Interviewer: The target is a T9SS type A sorting domain-containing protein from Chryseobacterium, possibly just one domain of it.

Its sequence is MKKNHPNAFRQETVFSIDLEEKSAVSIELFEADGKKLFSVLNHQNLSAGKQEIKISRNQLDSGIYTAKITIENSKGEFIENIEVIVH

The starting minibinder is SEVDEIIEAGYDVSVDYDGDIAYLIIQAPPVLLENSDVNVPYPESDVILLPDGKTYELTPERIVYVDPFEKDGEKYVQRTLEIKLILIEDN

Co-folded model of the target and the binder:
Amino acid sequence: MKKNHPNAFRQETVFSIDLEEKSAVSIELFEADGKKLFSVLNHQNLSAGKQEIKISRNQLDSGIYTAKITIENSKGEFIENIEVIVH
Amino acid sequence: SEVDEIIEAGYDVSVDYDGDIAYLIIQAPPVLLENSDVNVPYPESDVILLPDGKTYELTPERIVYVDPFEKDGEKYVQRTLEIKLILIEDN
């Protein structure tokens, strides 16, 4: 069972991040037009292991957003973009 | 303690206890949305002393609540960090 579906049902979005080592993690939320809305995490140090970051979105307008996830550690910088749907 | 330092820095701290599990909740003051790159405080160690006098291990489970709101024509965001902790008792 997955703990949450970031695209489907809830007033919260869950980011599941499996860190091989302690890493600095940033999560930035953007509107569909590319305008930055806010940072969820800004270079936050997180320990190794499975991390769950949940965003409560009670006050966000409905729409499609992009979450940019940046992971920095001894092996470099890794960036992933994920589509987030707020209903 | 590290909790006392966070409280002295001006953050609201509460703990929800549930048996061997505790949830450490740290609420930052609201900031203007244009200044939203401010993190909430994060405990620097893998273990933490809570107000019940017991030591807990920080788990990787974290919830960042992000509450955008508008007041007097200005847009704000308030962040709250919730961290799941597990009691350290067996040696």

Where do they meet?

Designer: Mainly along target strands and loops from Lys36 to Leu60. The binder's fifth strand pairs with target Glu52 and Lys54, while a binder loop covers target Phe38 through Leu46. All structures and binding changes here are computed, with nothing measured. Each mutant is compared with the parent sequence, the best design so far.

Interviewer: What does Asn39→Asp do in that loop?

Designer: Computed binding holds steady. Aspartate still rests against target Asn42 but loses the hydrogen bond to its backbone, suggesting that bond is dispensable. Asparagine stays.

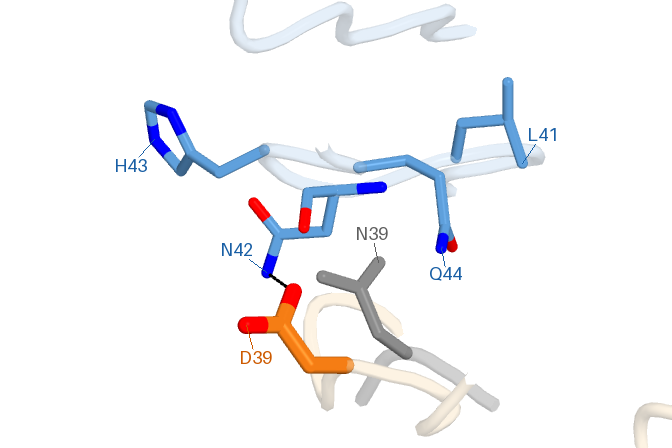
Asn39→Asp, with the old side chain gray, the new one orange, and target Leu41 through Gln44 blue. These views use one predicted model apiece and draw its polar contacts as dashes; the discussion ignores those that don't recur across predictions.

Interviewer: And Pro60→Gly, just before the fifth strand?

Designer: Computed binding is about the same, so proline remains. Either residue only grazes target Lys50 and Gln51.

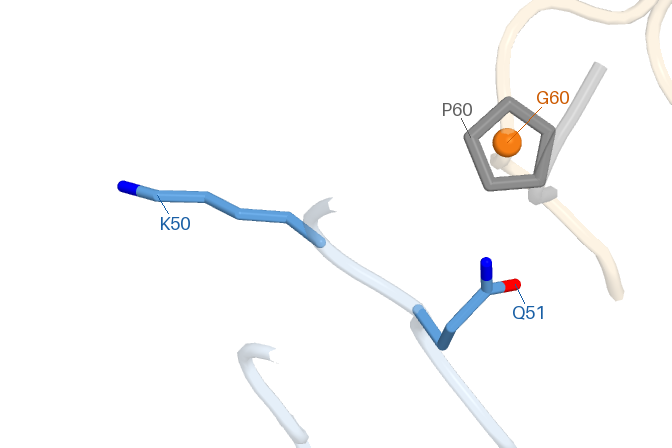
Pro60→Gly beside target Lys50 and Gln51.

Interviewer: What about Arg79→Glu on the sixth strand?

Designer: Computed binding hardly moves, and arginine stays. Its hydrogen bond to the target's Ser39 backbone disappears, but the pose shifts and binder Val64 gains a backbone bond with target Ser56, perhaps compensating.

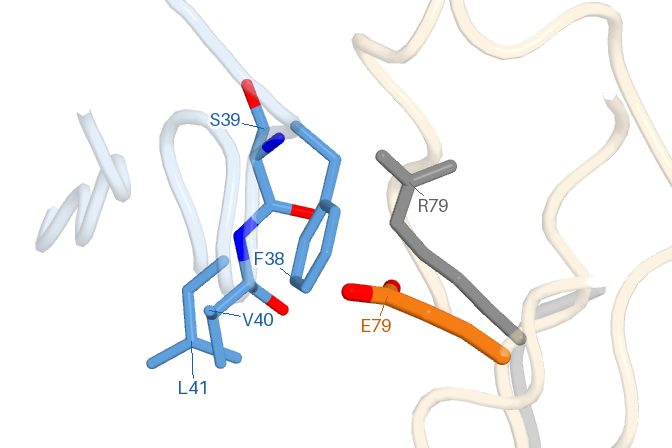
Arg79→Glu near target Ser39 and Val40.

Interviewer: Arg62→Asn, on the fifth strand?

Designer: Computed binding goes up, and this mutant becomes the parent sequence. Arginine offers only backbone pairing with target Glu52. Asparagine keeps that and hydrogen-bonds to target Ser47 and Gln51, so a short amide seems to suit this polar patch. Binder Val64 also gains pairing with target Glu52, though binder Asp37 loses its hydrogen bonds.

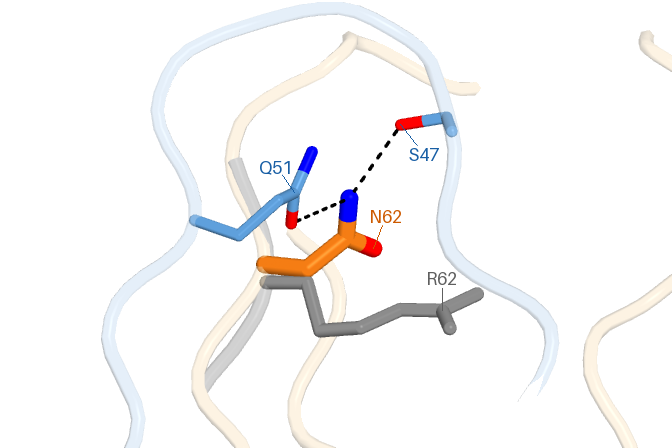
Arg62→Asn with target Ser47 and Gln51, the old binder overlaid on the new pose.

Interviewer: How do Val64→Ile and Arg79→Phe fare together?

Designer: They send computed binding down. Isoleucine still contacts target Leu41 and Ile53 but loses pairing with Glu52 as the pose shifts. Phenylalanine cannot replace arginine's hydrogen bonds to the target backbone at Ser39 and Val40. Either mutation could be responsible.

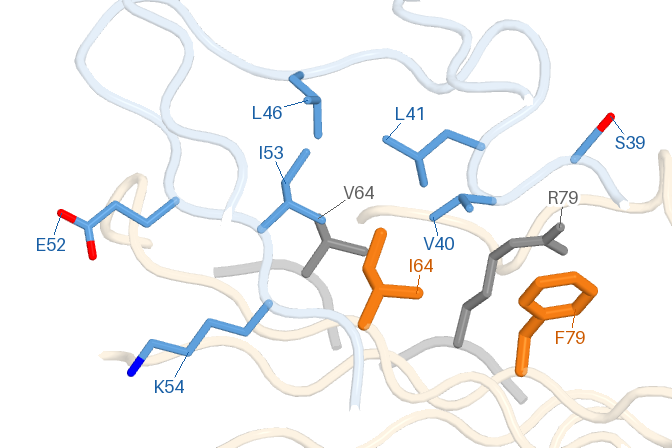
Val64→Ile and Arg79→Phe among target Ser39, Val40, Leu41 and Ile53.

Interviewer: Back in the loop, Leu33→Ile with Asp37→Asn?

Designer: Computed binding stays level, and neither is kept. Isoleucine covers target Phe38 as leucine does. Asparagine turns a glancing contact with target Asn42 into a hydrogen bond, without evident benefit.

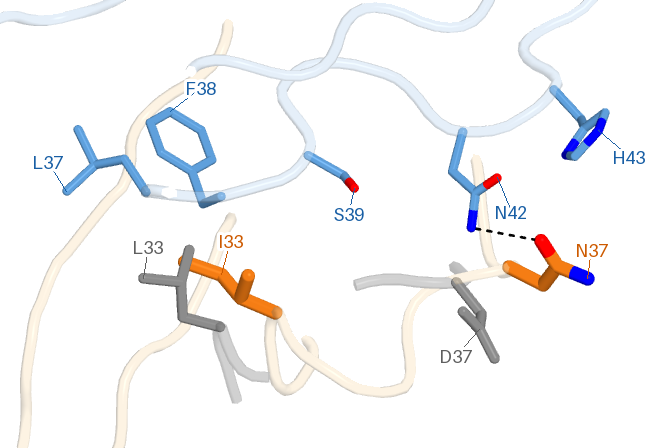
Leu33→Ile and Asp37→Asn near target Phe38 and Asn42.

Interviewer: And Leu33→Met with Tyr42→Val?

Designer: Up goes computed binding, and both join the parent sequence. Methionine stays against target Phe38. Valine gives up tyrosine's hydrogen bond to target Ser47 and only skims that stretch, while binder Pro68 gains contact with target Ile55. These contacts don't readily explain the gain.

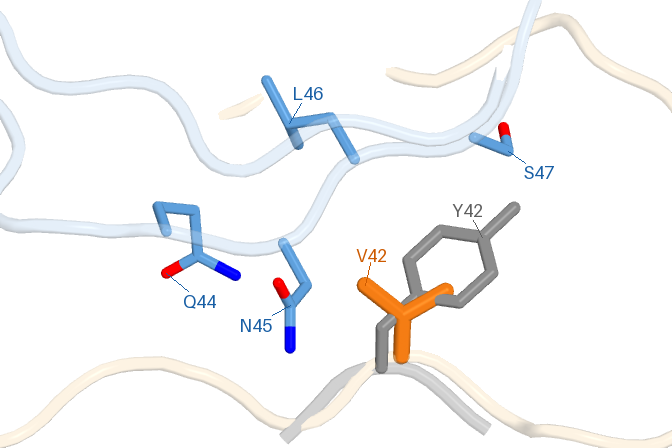
Tyr42→Val beside target Gln44 through Ser47.

Interviewer: What happens with Pro60→Gly plus Pro68→Leu?

Designer: Computed binding goes up sharply, and both are carried forward. Glycine pairs with the target's Lys50 backbone, replacing a bond to Gln51. On the fifth strand, leucine keeps target Phe38 and Gln59, trades Ile55 for Leu60, and adds a backbone hydrogen bond to Ser56. Proline lacks a backbone NH, so replacing it plausibly helps strand pairing. Glycine alone is neutral in the starting design, which hints at leucine, but the background differs.

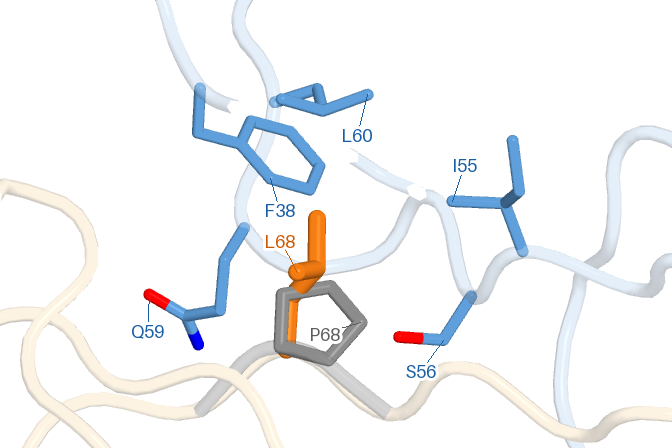
Pro68→Leu with target Phe38, Ser56, Gln59 and Leu60, the old binder overlaid on the new pose.

Interviewer: Along that strand, Tyr65→Arg and Phe69→Tyr?

Designer: Computed binding goes down. Binder Tyr65 lies against target Lys54, and arginine puts a like charge beside it, probably causing repulsion. Either ring at binder position 69 merely brushes target Gln59.

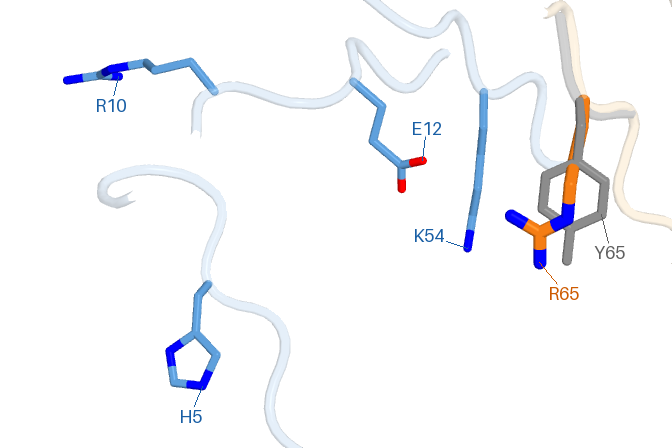
Tyr65→Arg near target Arg10, Glu12 and Lys54.

Interviewer: Tyr17→Lys with Asp37→Leu?

Designer: This pair lowers computed binding. Position 17, on the binder's first strand, makes no lasting target contact. In this parent sequence, Asp37 has a salt bridge to target Lys36 and hydrogen bonds to Ser39 and Asn42. Leucine only leans on Asn42, so the lost polar contacts may matter.

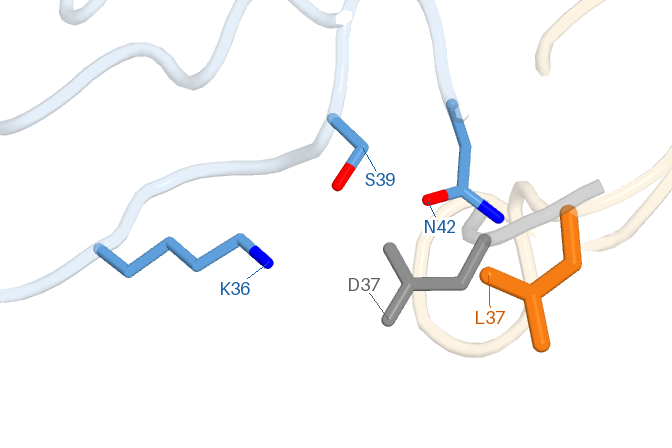
Asp37→Leu with target Lys36, Ser39 and Asn42.

Interviewer: What about Met33→Tyr and Gly60→Phe?

Designer: Computed binding goes down steeply. Tyrosine retains contact with target Leu37 and Phe38, while phenylalanine keeps the pairing with target Lys50 and reaches Ala48 and Gly49. Binder Ser36 and Asn39 lose some packing. The rings may strain their loops, but the contacts hardly explain so large a drop.

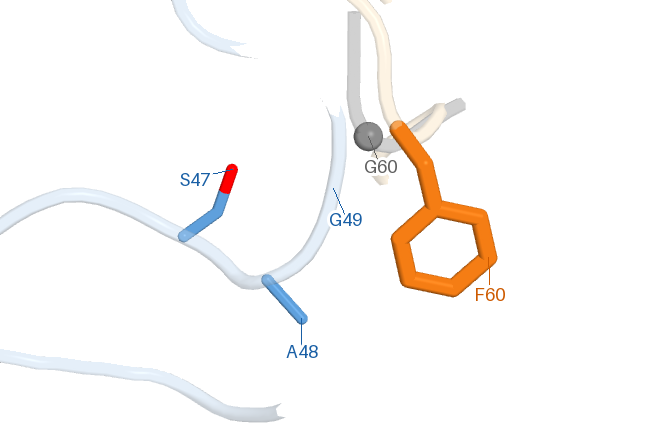
Gly60→Phe beside target Ser47, Ala48 and Gly49.

Interviewer: Val64→Asp together with Arg79→Val?

Designer: Computed binding falls a long way. Aspartate preserves the strand pairing but sets a charge against hydrophobic target Ile53, probably at a cost in lost hydration. Valine at 79 drops arginine's bonds to target Ser39 and Val40. The two effects can't be separated.

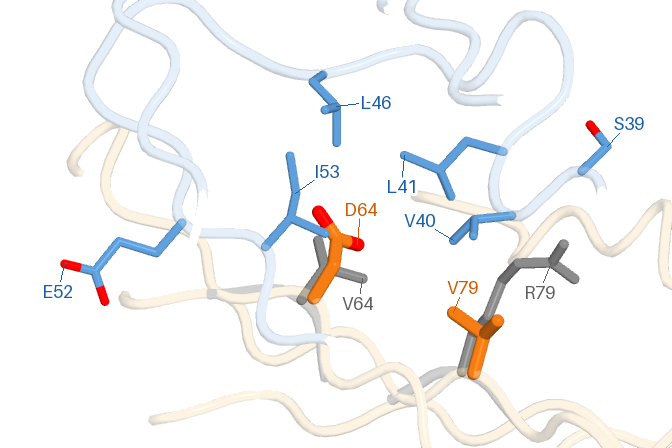
Val64→Asp and Arg79→Val near target Ser39, Val40 and Ile53.

Interviewer: On the first strand, Asp16→Glu and Asp18→Tyr?

Designer: Computed binding is essentially unchanged, and the parent sequence stands. Neither position touches the target consistently, before or after.

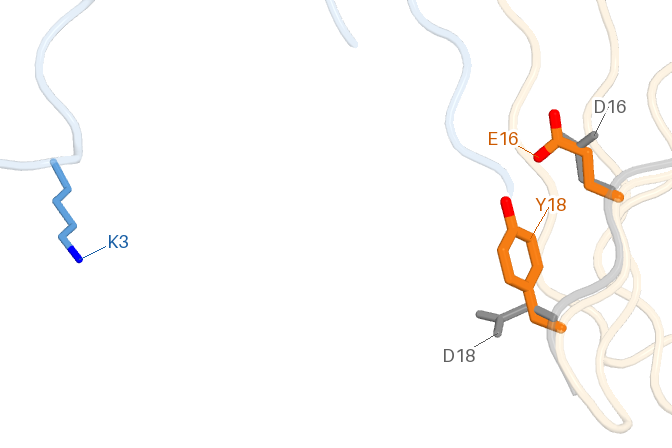
Asp16→Glu and Asp18→Tyr with target Lys3.

Interviewer: How about Leu68→Gln with Arg79→Tyr?

Designer: That takes computed binding far down. Glutamine keeps target Phe38 and the bond to Ser56 but loses Gln59 and Leu60, suggesting a polar group fits poorly there. Tyrosine lies against target Val40 and Leu41, still bonding to the Val40 backbone but no longer to Ser39. Both may contribute.

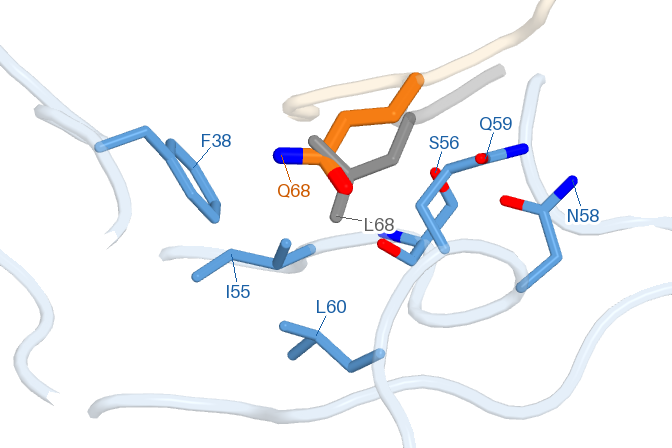
Leu68→Gln among target Phe38, Ser56, Gln59 and Leu60.

Interviewer: Ser36→Asp on its own?

Designer: Computed binding goes down. Serine nestles against target Phe38 and Ser39, hydrogen-bonding to the latter's backbone. Aspartate trades this for a backbone bond to target Asn42, and binder Asp37 loses its salt bridge. A larger, charged residue seems to unsettle the loop.

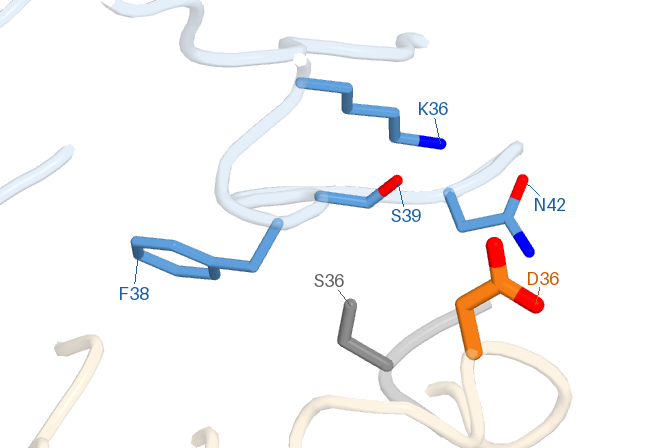
Ser36→Asp near target Lys36, Phe38, Ser39 and Asn42.

Interviewer: Further along the loop, Val40→Ser and Glu44→Asp?

Designer: Down goes computed binding. The positions keep their backbone bonds to target Gln44 and Lys22 respectively, and aspartate even adds a salt bridge to that lysine. Binder Asn39 changes partners, but the contacts leave the decline unexplained.

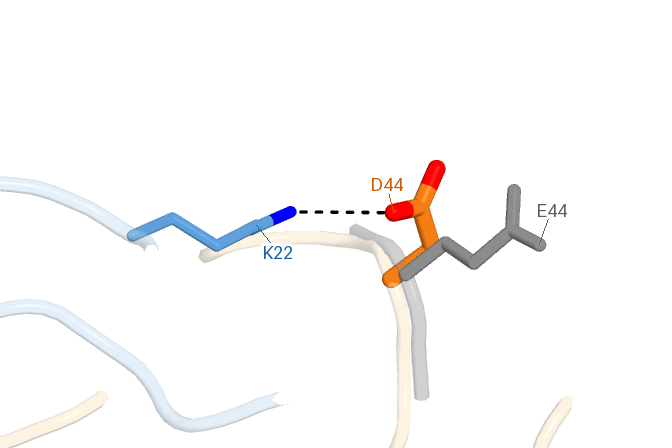
Glu44→Asp beside target Lys22.

Interviewer: And Leu68→Val with Glu70→Asn?

Designer: Computed binding drops. The shorter valine keeps target Phe38 and Gln59 but loses Leu60 and the bond to Ser56. Asparagine hydrogen-bonds to target Gln59, which glutamate only skims, apparently without making up the difference.

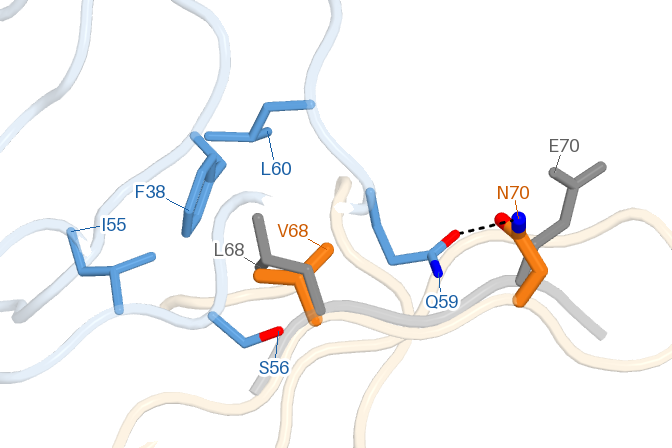
Leu68→Val and Glu70→Asn with target Phe38, Ser56, Gln59 and Leu60.

Interviewer: Which design ranks highest overall?

Designer: The one carrying Leu33→Met, Tyr42→Val, Pro60→Gly, Arg62→Asn and Pro68→Leu. Its computed binding is far above the start's, and its interface is confidently predicted.

Its sequence is SEVDEIIEAGYDVSVDYDGDIAYLIIQAPPVLMENSDVNVPVPESDVILLPDGKTYELTGENIVYVDLFEKDGEKYVQRTLEIKLILIEDN

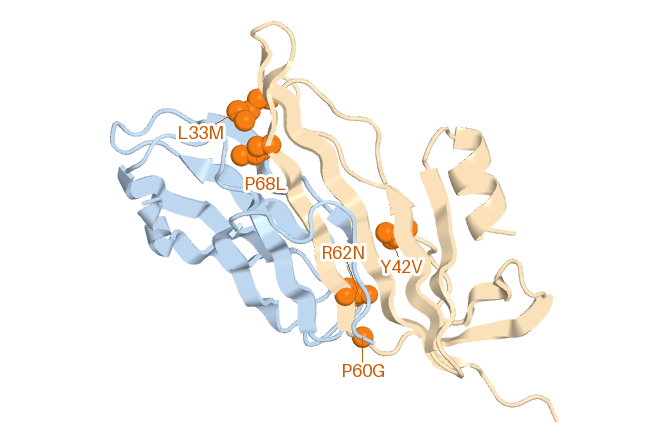
The whole complex, with the target pale blue, the binder pale orange, and side chains differing from the start as orange spheres.

Interviewer: So what does this target want from a binder?

Designer: The predictions favor backbone pairing along target Lys50 to Ser56, supplied by binder Gly60, Asn62, Val64 and Val66. They prefer a short amide at binder position 62. Judging from paired mutations, they also favor valine at 64 against target Ile53, tyrosine at 65 against Lys54, and leucine at 68 reaching Phe38 and Leu60.

In the binder loop, they favor a flexible hydrophobic residue at 33, a small serine at 36 and a polar one such as aspartate at 37. Binder Arg79 bonds to the target backbone, though its only solo replacement is neutral. They disfavor aspartate at 36 and, less certainly because the mutations come in pairs, negative charge at 64, positive charge at 65, rings at 33 and 60, and polar or shorter side chains at 68.